A binder for this site had to cover a largely nonpolar surface of aromatic and aliphatic side chains while also accommodating the positive charges of a nearby arginine and lysine. The target was an HTH-type (helix-turn-helix) transcriptional regulator from Lentisphaerota, or possibly one domain of it.

Target sequence: MTPASRDIPSPIRSLIEAAGHFTQSLGLGRVLGQIYAFLYFTPHPRTLDDLTHALGISKGSASMGVRQLAQWGALEPVWVKGDRKDYYRARDNFGRILKNILQDMAGKRLEASAMALTEAEHAIHPHPSPGIDPDSEAFIQQRLETLRAFQHKIQSAWGSFAVGFLSK

Starting 63-residue minibinder: LAELADPDNPAGQFFMLMMPPVLYAPKDGAGPDLSEEDREINAAMRELFRPVFEEYLRRARAR

In silico complex, binder last:
Amino acid sequence: MTPASRDIPSPIRSLIEAAGHFTQSLGLGRVLGQIYAFLYFTPHPRTLDDLTHALGISKGSASMGVRQLAQWGALEPVWVKGDRKDYYRARDNFGRILKNILQDMAGKRLEASAMALTEAEHAIHPHPSPGIDPDSEAFIQQRLETLRAFQHKIQSAWGSFAVGFLSK
Amino acid sequence: LAELADPDNPAGQFFMLMMPPVLYAPKDGAGPDLSEEDREINAAMRELFRPVFEEYLRRARAR
Repeated sequence: MTPASRDIPSPIRSLIEAAGHFTQSLGLGRVLGQIYAFLYFTPHPRTLDDLTHALGISKGSASMGVRQLAQWGALEPVWVKGDRKDYYRARDNFGRILKNILQDMAGKRLEASAMALTEAEHAIHPHPSPGIDPDSEAFIQQRLETLRAFQHKIQSAWGSFAVGFLSK
Repeated sequence: LAELADPDNPAGQFFMLMMPPVLYAPKDGAGPDLSEEDREINAAMRELFRPVFEEYLRRARAR
């Protein structure tokens, strides 16, 4: 453990930790929430080096986390006259940020499910693995076809929901 | 997400800290200026997470 920043007031450290729990509960890891909360409650834009020192994370983790948060519109670059370092600050539009996170997560989960089905389908088609009798293969193939149809329905419904979501 | 509806869970506490502008329409300029699109997004998020907010408040009151 690096001696963590003692410059962050205790109530703010607690909020940063809670933000880490929030993104962890979404399956995104603690770092994203910690970066966002640190920037959100800090009055001035910060650099990647500031993030590493305040949060005790590697510069690689800080760089990747900033990139992901920027993709969700959670933070923005800030130009500081006379300084060529990249500075960042948090955006204060949590509803839009949350929408972007949910859309990204749903898309990734649906894509992973589709890939798993494709791998299973390739393992069975065009011919069975040794040791599987024809009746078992036919049953498994029927199950996979049913799952694929269901996966397509969910993916289509989610796409329509996301479009309606944005229109509102 | 059961964790977000739990007032004793830090994840839920943070979520509920950040959600008031989403949960409630801004009063006469009380929050940052929001575009019409952002107001619509907030309304949609409010409806989507309504069950979570209601359960969180129910548990918090029951304490």

All structures and binding effects described here were computed, and none was measured. Each mutant was built on the best design so far, called the parent sequence, and compared with it. Substitutions always refer to the binder.

## Mutant 1: E40M

E40, in the binder's second helix, lay against target K168. With methionine there, the design ranked about the same, and the parent sequence was retained. M40 touched target F165 instead, so one contact was apparently traded for another of similar worth.

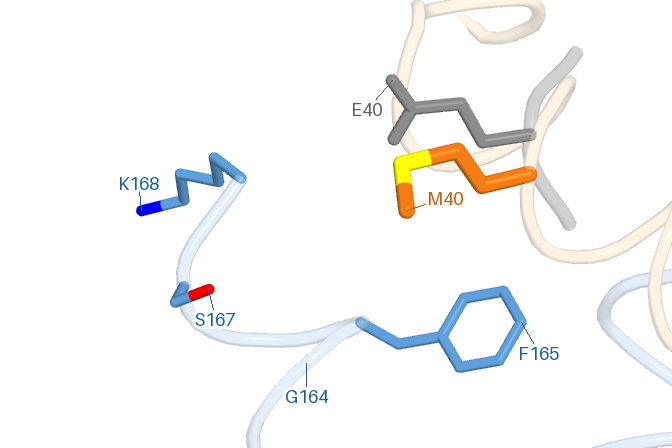
E40M near target F165 and K168, with the old side chain in gray, the new one in orange and target residues in blue. Each close-up shows one of several predicted models, with close polar atoms joined by dashes; the text goes by what most predictions agree on, which may be fewer bonds.

## Mutant 2: F49M

Farther along that helix, F49 rested on target L98 and L102. Methionine was disfavored by the calculation, and no reliable binding pose emerged. Although also nonpolar, a flexible chain may have covered the leucines less well than a broad, rigid ring.

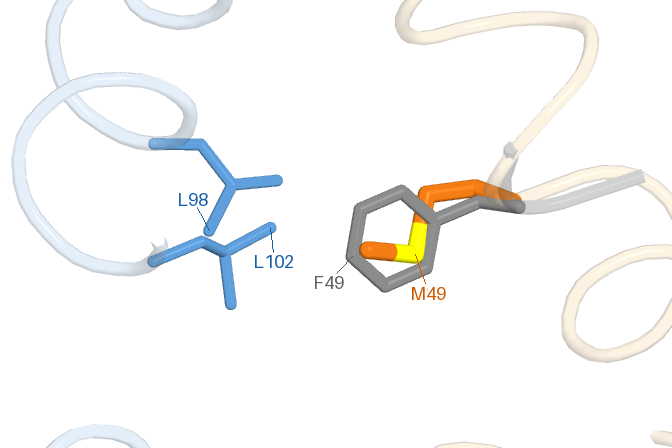
F49M beside target L98 and L102.

## Mutant 3: M19I and F49S

M19, in the first helix, touched target F94, while F49 covered target L98 and L102. The double mutant was far less likely to bind, by the model, and could not be placed with confidence. Serine probably left the leucines uncovered, though the branched isoleucine may also have fitted poorly.

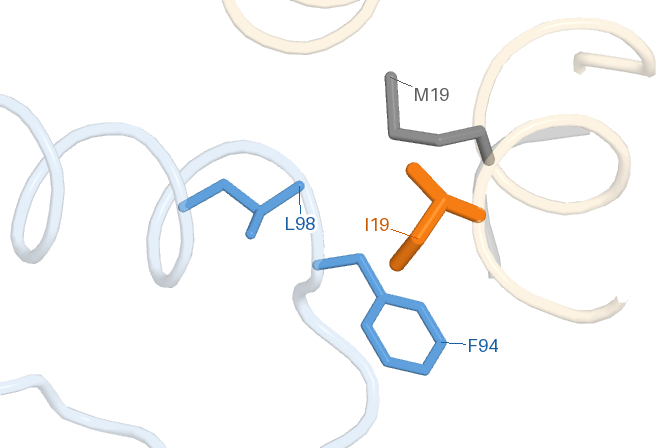
M19I with target F94 and L98.

## Mutant 4: D38S and I41M

In the second helix, D38 formed a salt bridge with target R96, and I41 leaned on target R96 and K99. This pair ranked far worse, with no dependable pose. Serine removed a complementary charge and methionine reshaped the neighboring packing, so either could have been responsible.

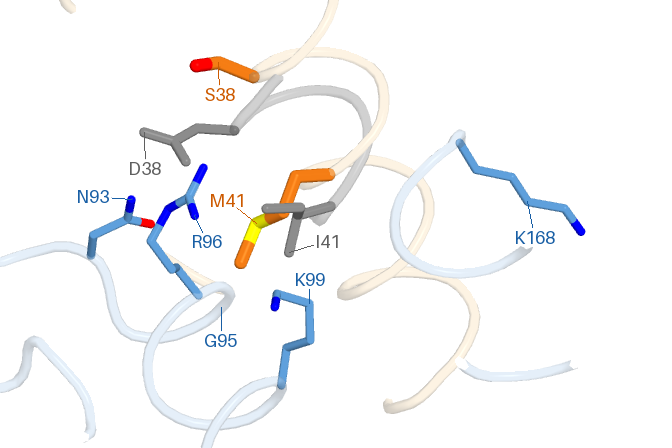
D38S and I41M, overlaid on the parent's pose, near target R96 and K99.

## Mutant 5: M45F

M45 sat among target G95, L98, K99, L102 and F165. With phenylalanine, the modelled interface deteriorated sharply, and the binder's placement became uncertain. This enclosed spot probably accepted a chain that could bend more readily than a bulky ring.

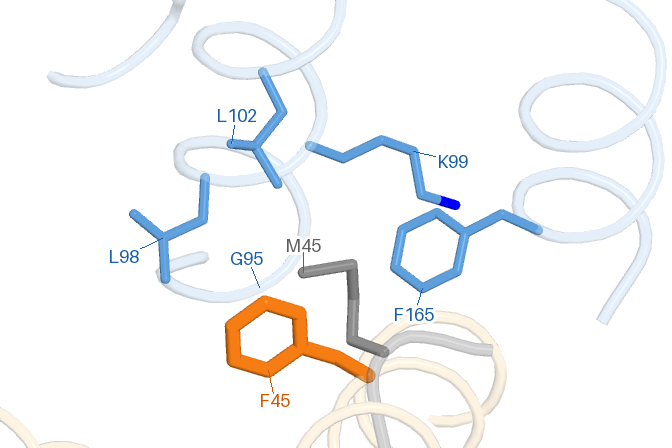
M45F among target G95, L98, K99, L102 and F165.

## Mutant 6: E3H and M19W

E3, in the N-terminal loop, touched target S25, and M19 met target F94. The mutant was predicted to bind more weakly. H3 kept its contact and added a hydrogen bond to target S25, but W19 had no lasting contact with the target. Lost nonpolar packing may have outweighed the new bond, although the substitutions were not tested separately.

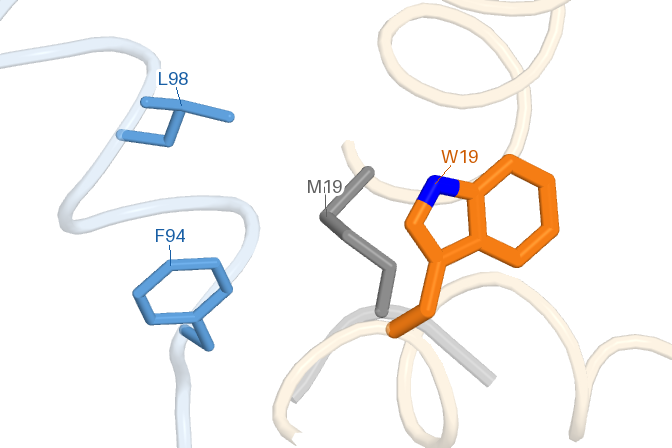
M19W near target F94 and L98.

## Mutant 7: D38R and E40I

D38 paired with target R96, and E40 lay against target K168. The calculation strongly disfavored these substitutions and gave no trustworthy pose. Position 40 had tolerated methionine, which cast suspicion on placing an arginine opposite another arginine, but isoleucine's share remained unknown.

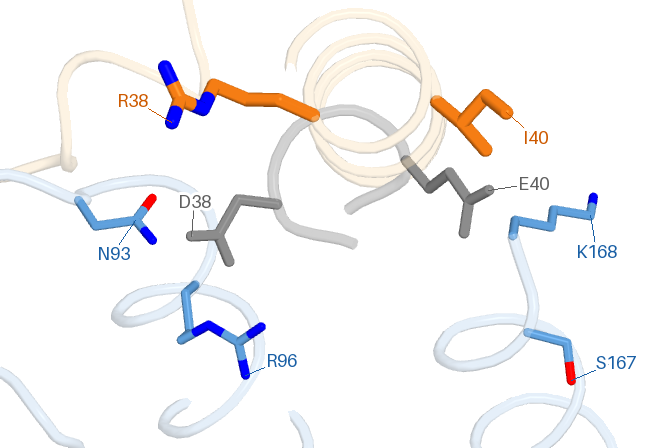
D38R and E40I, overlaid on the parent's pose, near target R96 and K168.

## Mutant 8: I41L and L48E

I41 contacted target R96 and K99, whereas L48, in the same helix, only grazed target L102. Predicted binding was much weaker, and the pose was unresolved. Leucine branches differently from isoleucine and may have fitted badly, or glutamate may have been costly beside a nonpolar surface.

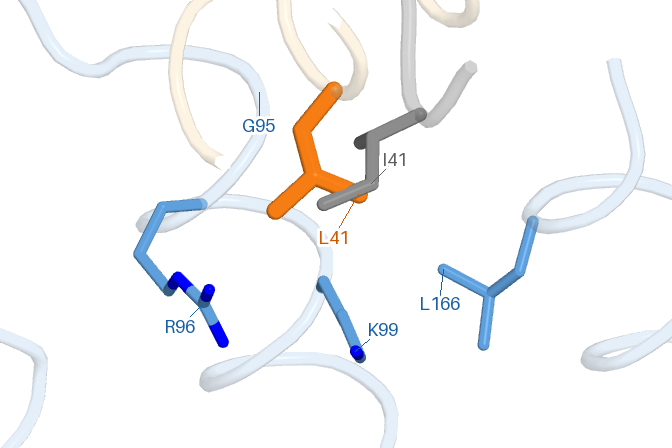
I41L with target G95, R96, K99 and L166.

## Mutant 9: P10G

P10, early in the first helix, nestled against target A18 and H21. The glycine mutant ranked worse. G10 scarcely reached either residue, and binder F15 lost its contacts with target F94 and L98. Proline likely supplied both a packing surface and backbone rigidity that helped seat the helix.

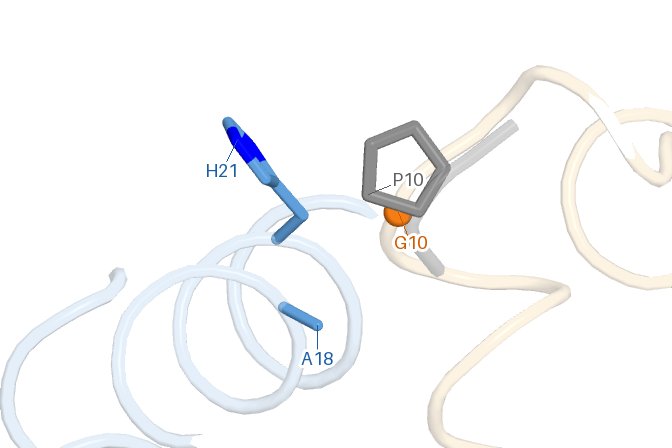
P10G beside target A18 and H21.

## Mutant 10: F14M and M45Y

F14, in the first helix, covered target A18, A19 and F22, while M45 occupied the spot around target G95 and L98. By the model, binding became far less likely, and no convincing pose was found. Tyrosine plausibly crowded position 45 as phenylalanine had, but losing the ring at 14 could also have contributed.

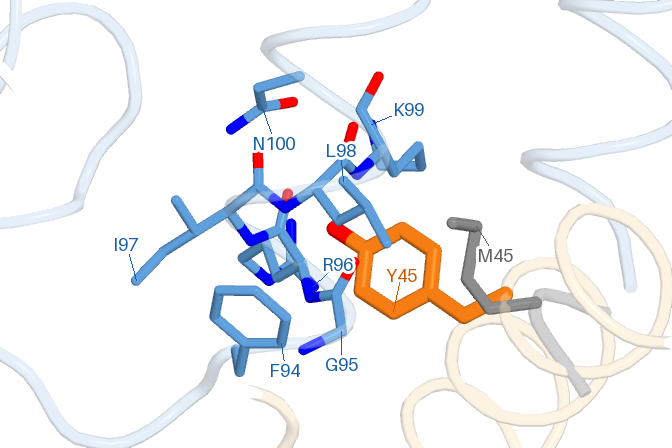
M45Y, overlaid on the parent's pose, near target G95, L98 and K99.

## Mutant 11: E37W

E37, in the second helix, shared target R96 with D38 as a salt-bridge partner. Tryptophan was heavily disfavored by the calculation, leaving the binding mode uncertain. The neighboring aspartate apparently could not make up for the lost charge, the added bulk, or both.

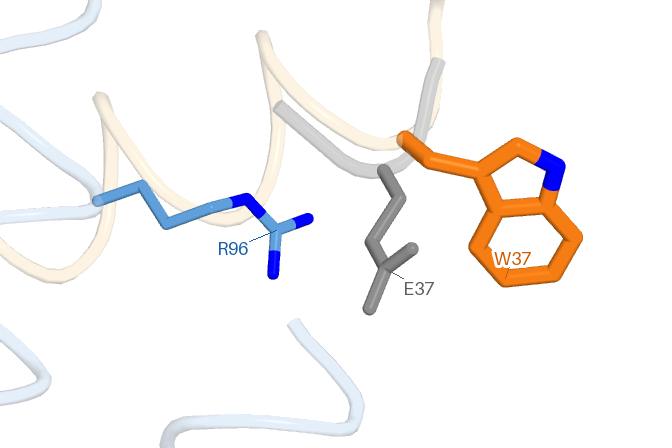
E37W, overlaid on the parent's pose, beside target R96.

## Mutant 12: M18L and N42V

M18, in the first helix, reached target Y36, Y40 and F94, and N42, in the second, just brushed target G95 and R96. The modelled interface deteriorated greatly, and no pose was credible. Leucine may have lacked the reach to enter the aromatic cluster, while valine, a poor helix former, could have added a penalty of its own.

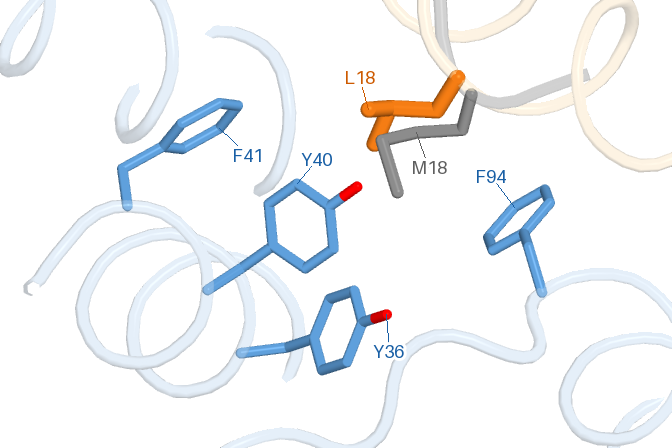
M18L, overlaid on the parent's pose, among target Y36, Y40, F41 and F94.

## Mutant 13: F14L and F49R

F14 lay over target A18, A19 and F22, and F49 over target L98 and L102. Replacing both gave a design that ranked far worse and lacked a reliable pose. Arginine brought charge to a nonpolar patch and leucine offered less surface than a ring, but their effects could not be separated here.

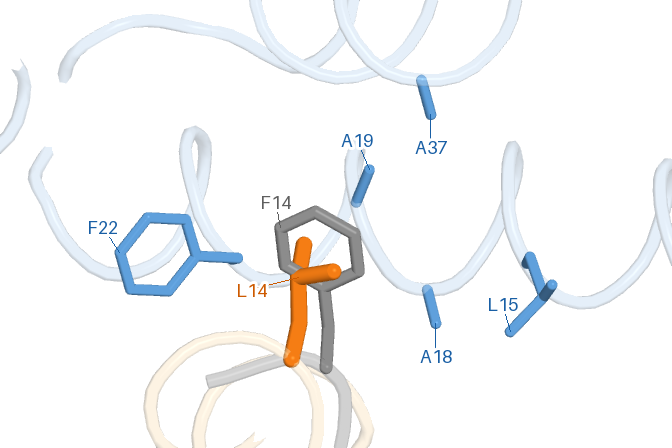
F14L, overlaid on the parent's pose, near target A18, A19 and F22.

## Mutant 14: P32A and A44E

P32, in the loop between the helices, had no persistent target contact, and A44 touched target F165. This mutant was predicted to bind more tightly and became the parent sequence. A32 stayed clear of the target, while E44 formed a salt bridge with target K99. Binder L48 gained contact with target L166, whereas binder F15 left target L98 and binder E40 left target K168. The new charge pair was the likeliest explanation, though the loop substitution may have helped.

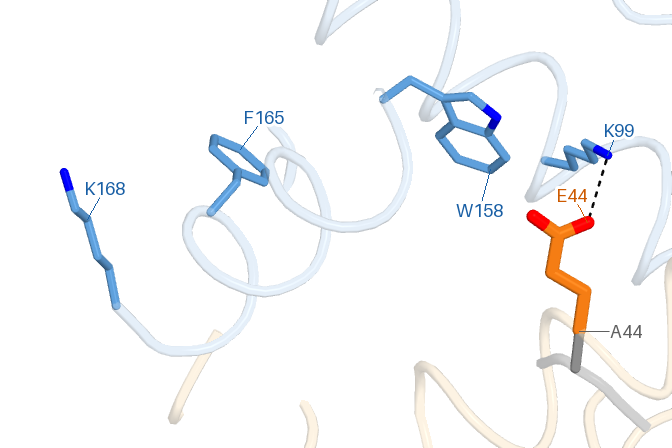
A44E with target K99, W158, F165 and K168.

## Mutant 15: F14Y and F15E

F14 covered target A18, A19 and F22, and its neighbor F15 now touched target F22 and F94. The mutant was much less likely to bind, by the model, which could not settle on a pose. Both substitutions put polar groups against a nonpolar surface, where shedding water was probably expensive, especially for glutamate.

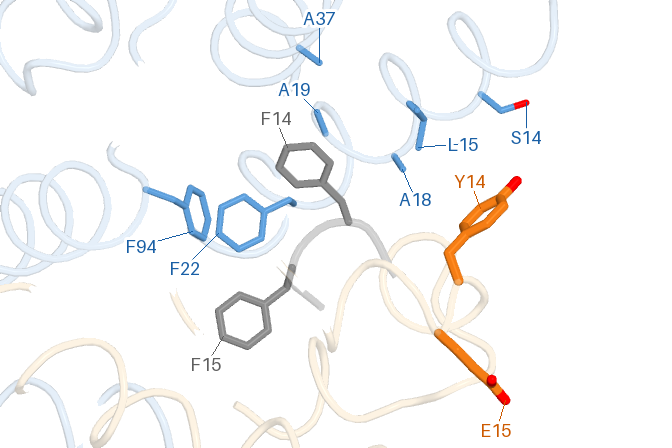
F14Y and F15E, overlaid on the parent's pose, near target A18, A19, F22 and F94.

## Mutant 16: P20Q

P20, within the first helix, made no lasting contact with the target. With glutamine, the modelled interface improved, and the substitution was carried forward. Q20 also stayed off the target, but binder F15 and M19 gained packing against target L98, and binder E37 against target R96, while binder L48 lost target L166. Proline lacks the backbone NH used in helical hydrogen bonds, so replacing it may have let the helix seat better.

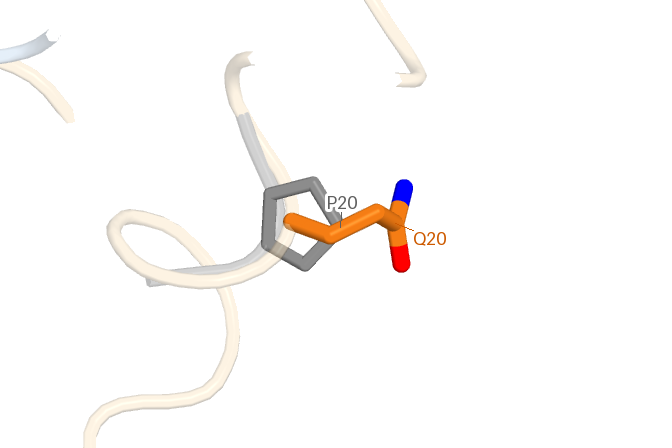
P20Q, with no target residue close enough to be drawn.

## Mutant 17: L23F and F53H

Neither L23 in the first helix nor F53 in the second touched the target consistently. The calculation favored the pair, and both entered the parent sequence. F23 and H53 likewise stayed away from the target, so the contacts did not explain the gain.

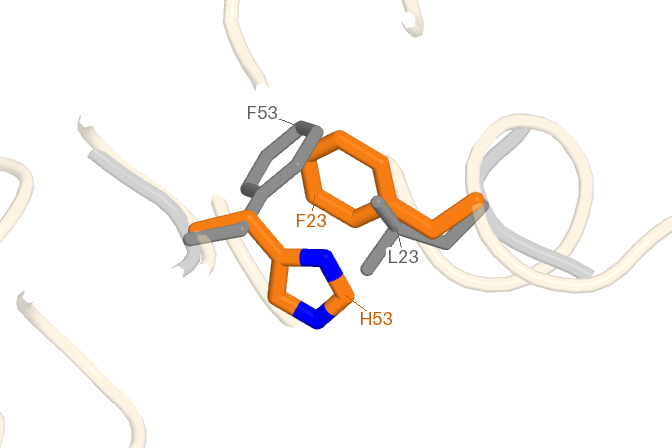
L23F and F53H, with no target residue near enough to be shown.

## Mutant 18: F15P

F15 now bridged target F22 and L98. With proline, the design ranked far worse. P15 touched target F22 and F94, and the surrounding contacts shifted. Binder L1 reached target L102 and binder F14 reached target Y36 and A37, while binder E3, P10 and A11 lost target S25, A18 and H21, respectively. Proline probably distorted the helix as well as removing a large nonpolar surface.

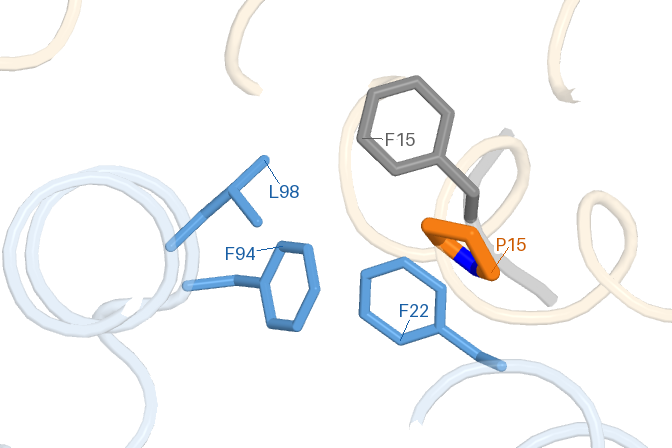
F15P with target F22, F94 and L98.

## Mutant 19: F14L

F14 still lay across target A18, A19 and F22. Leucine, this time alone, was predicted to bind far more weakly. L14 kept the target alanines but lost target F22, and binder P10 and A11 both lost target H21. Binder E3 exchanged packing for a hydrogen bond with target S25, and binder F15 and L48 gained target F94 and L166, respectively, without making up the difference. The ring apparently was needed to span this patch.

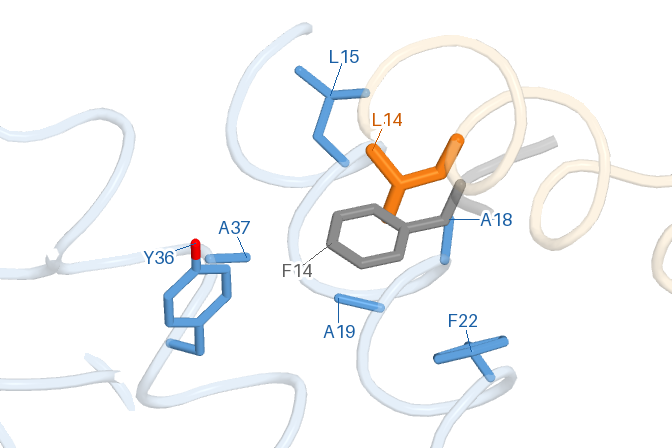
F14L near target A18, A19 and F22.

## The best design and what the site wanted

Mutant 17 was the best overall, carrying P20Q, L23F, P32A, A44E and F53H. It ranked far better than the starting design, and its interface was modelled with confidence.

Final sequence: LAELADPDNPAGQFFMLMMQPVFYAPKDGAGADLSEEDREINAEMRELFRPVHEEYLRRARAR

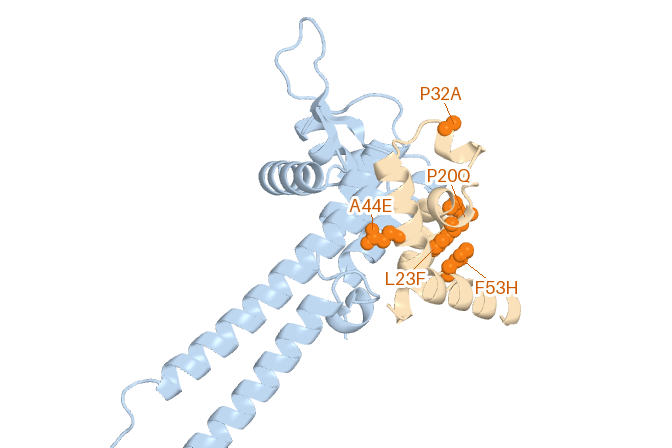
The final complex, with the target in pale blue, the binder in pale orange and side chains that differ from the start as orange spheres.

The predictions favored a closely fitted nonpolar core. In the binder's first helix, that meant proline at 10 against target A18 and H21, and phenylalanines at 14 and 15 around target F22. Methionines at 18 and 19 met target F94, though they were only varied alongside other substitutions. The second helix did best with flexible methionine at 45 and phenylalanine at 49, both against target L98.

Beside this core, the calculations favored acidic binder residues at 37 and 38 for target R96 and at 44 for target K99, with isoleucine at 41 lying against both. The evidence for 38, 41 and 44 came only from paired substitutions. Away from the target, glutamine was preferred to proline at 20.

The changes to avoid, by these predictions, were rings at binder position 45, replacing the phenylalanines at 14 or 49 even with other nonpolar residues, proline at 15, polar groups in the core, and removing the negative charges facing target R96.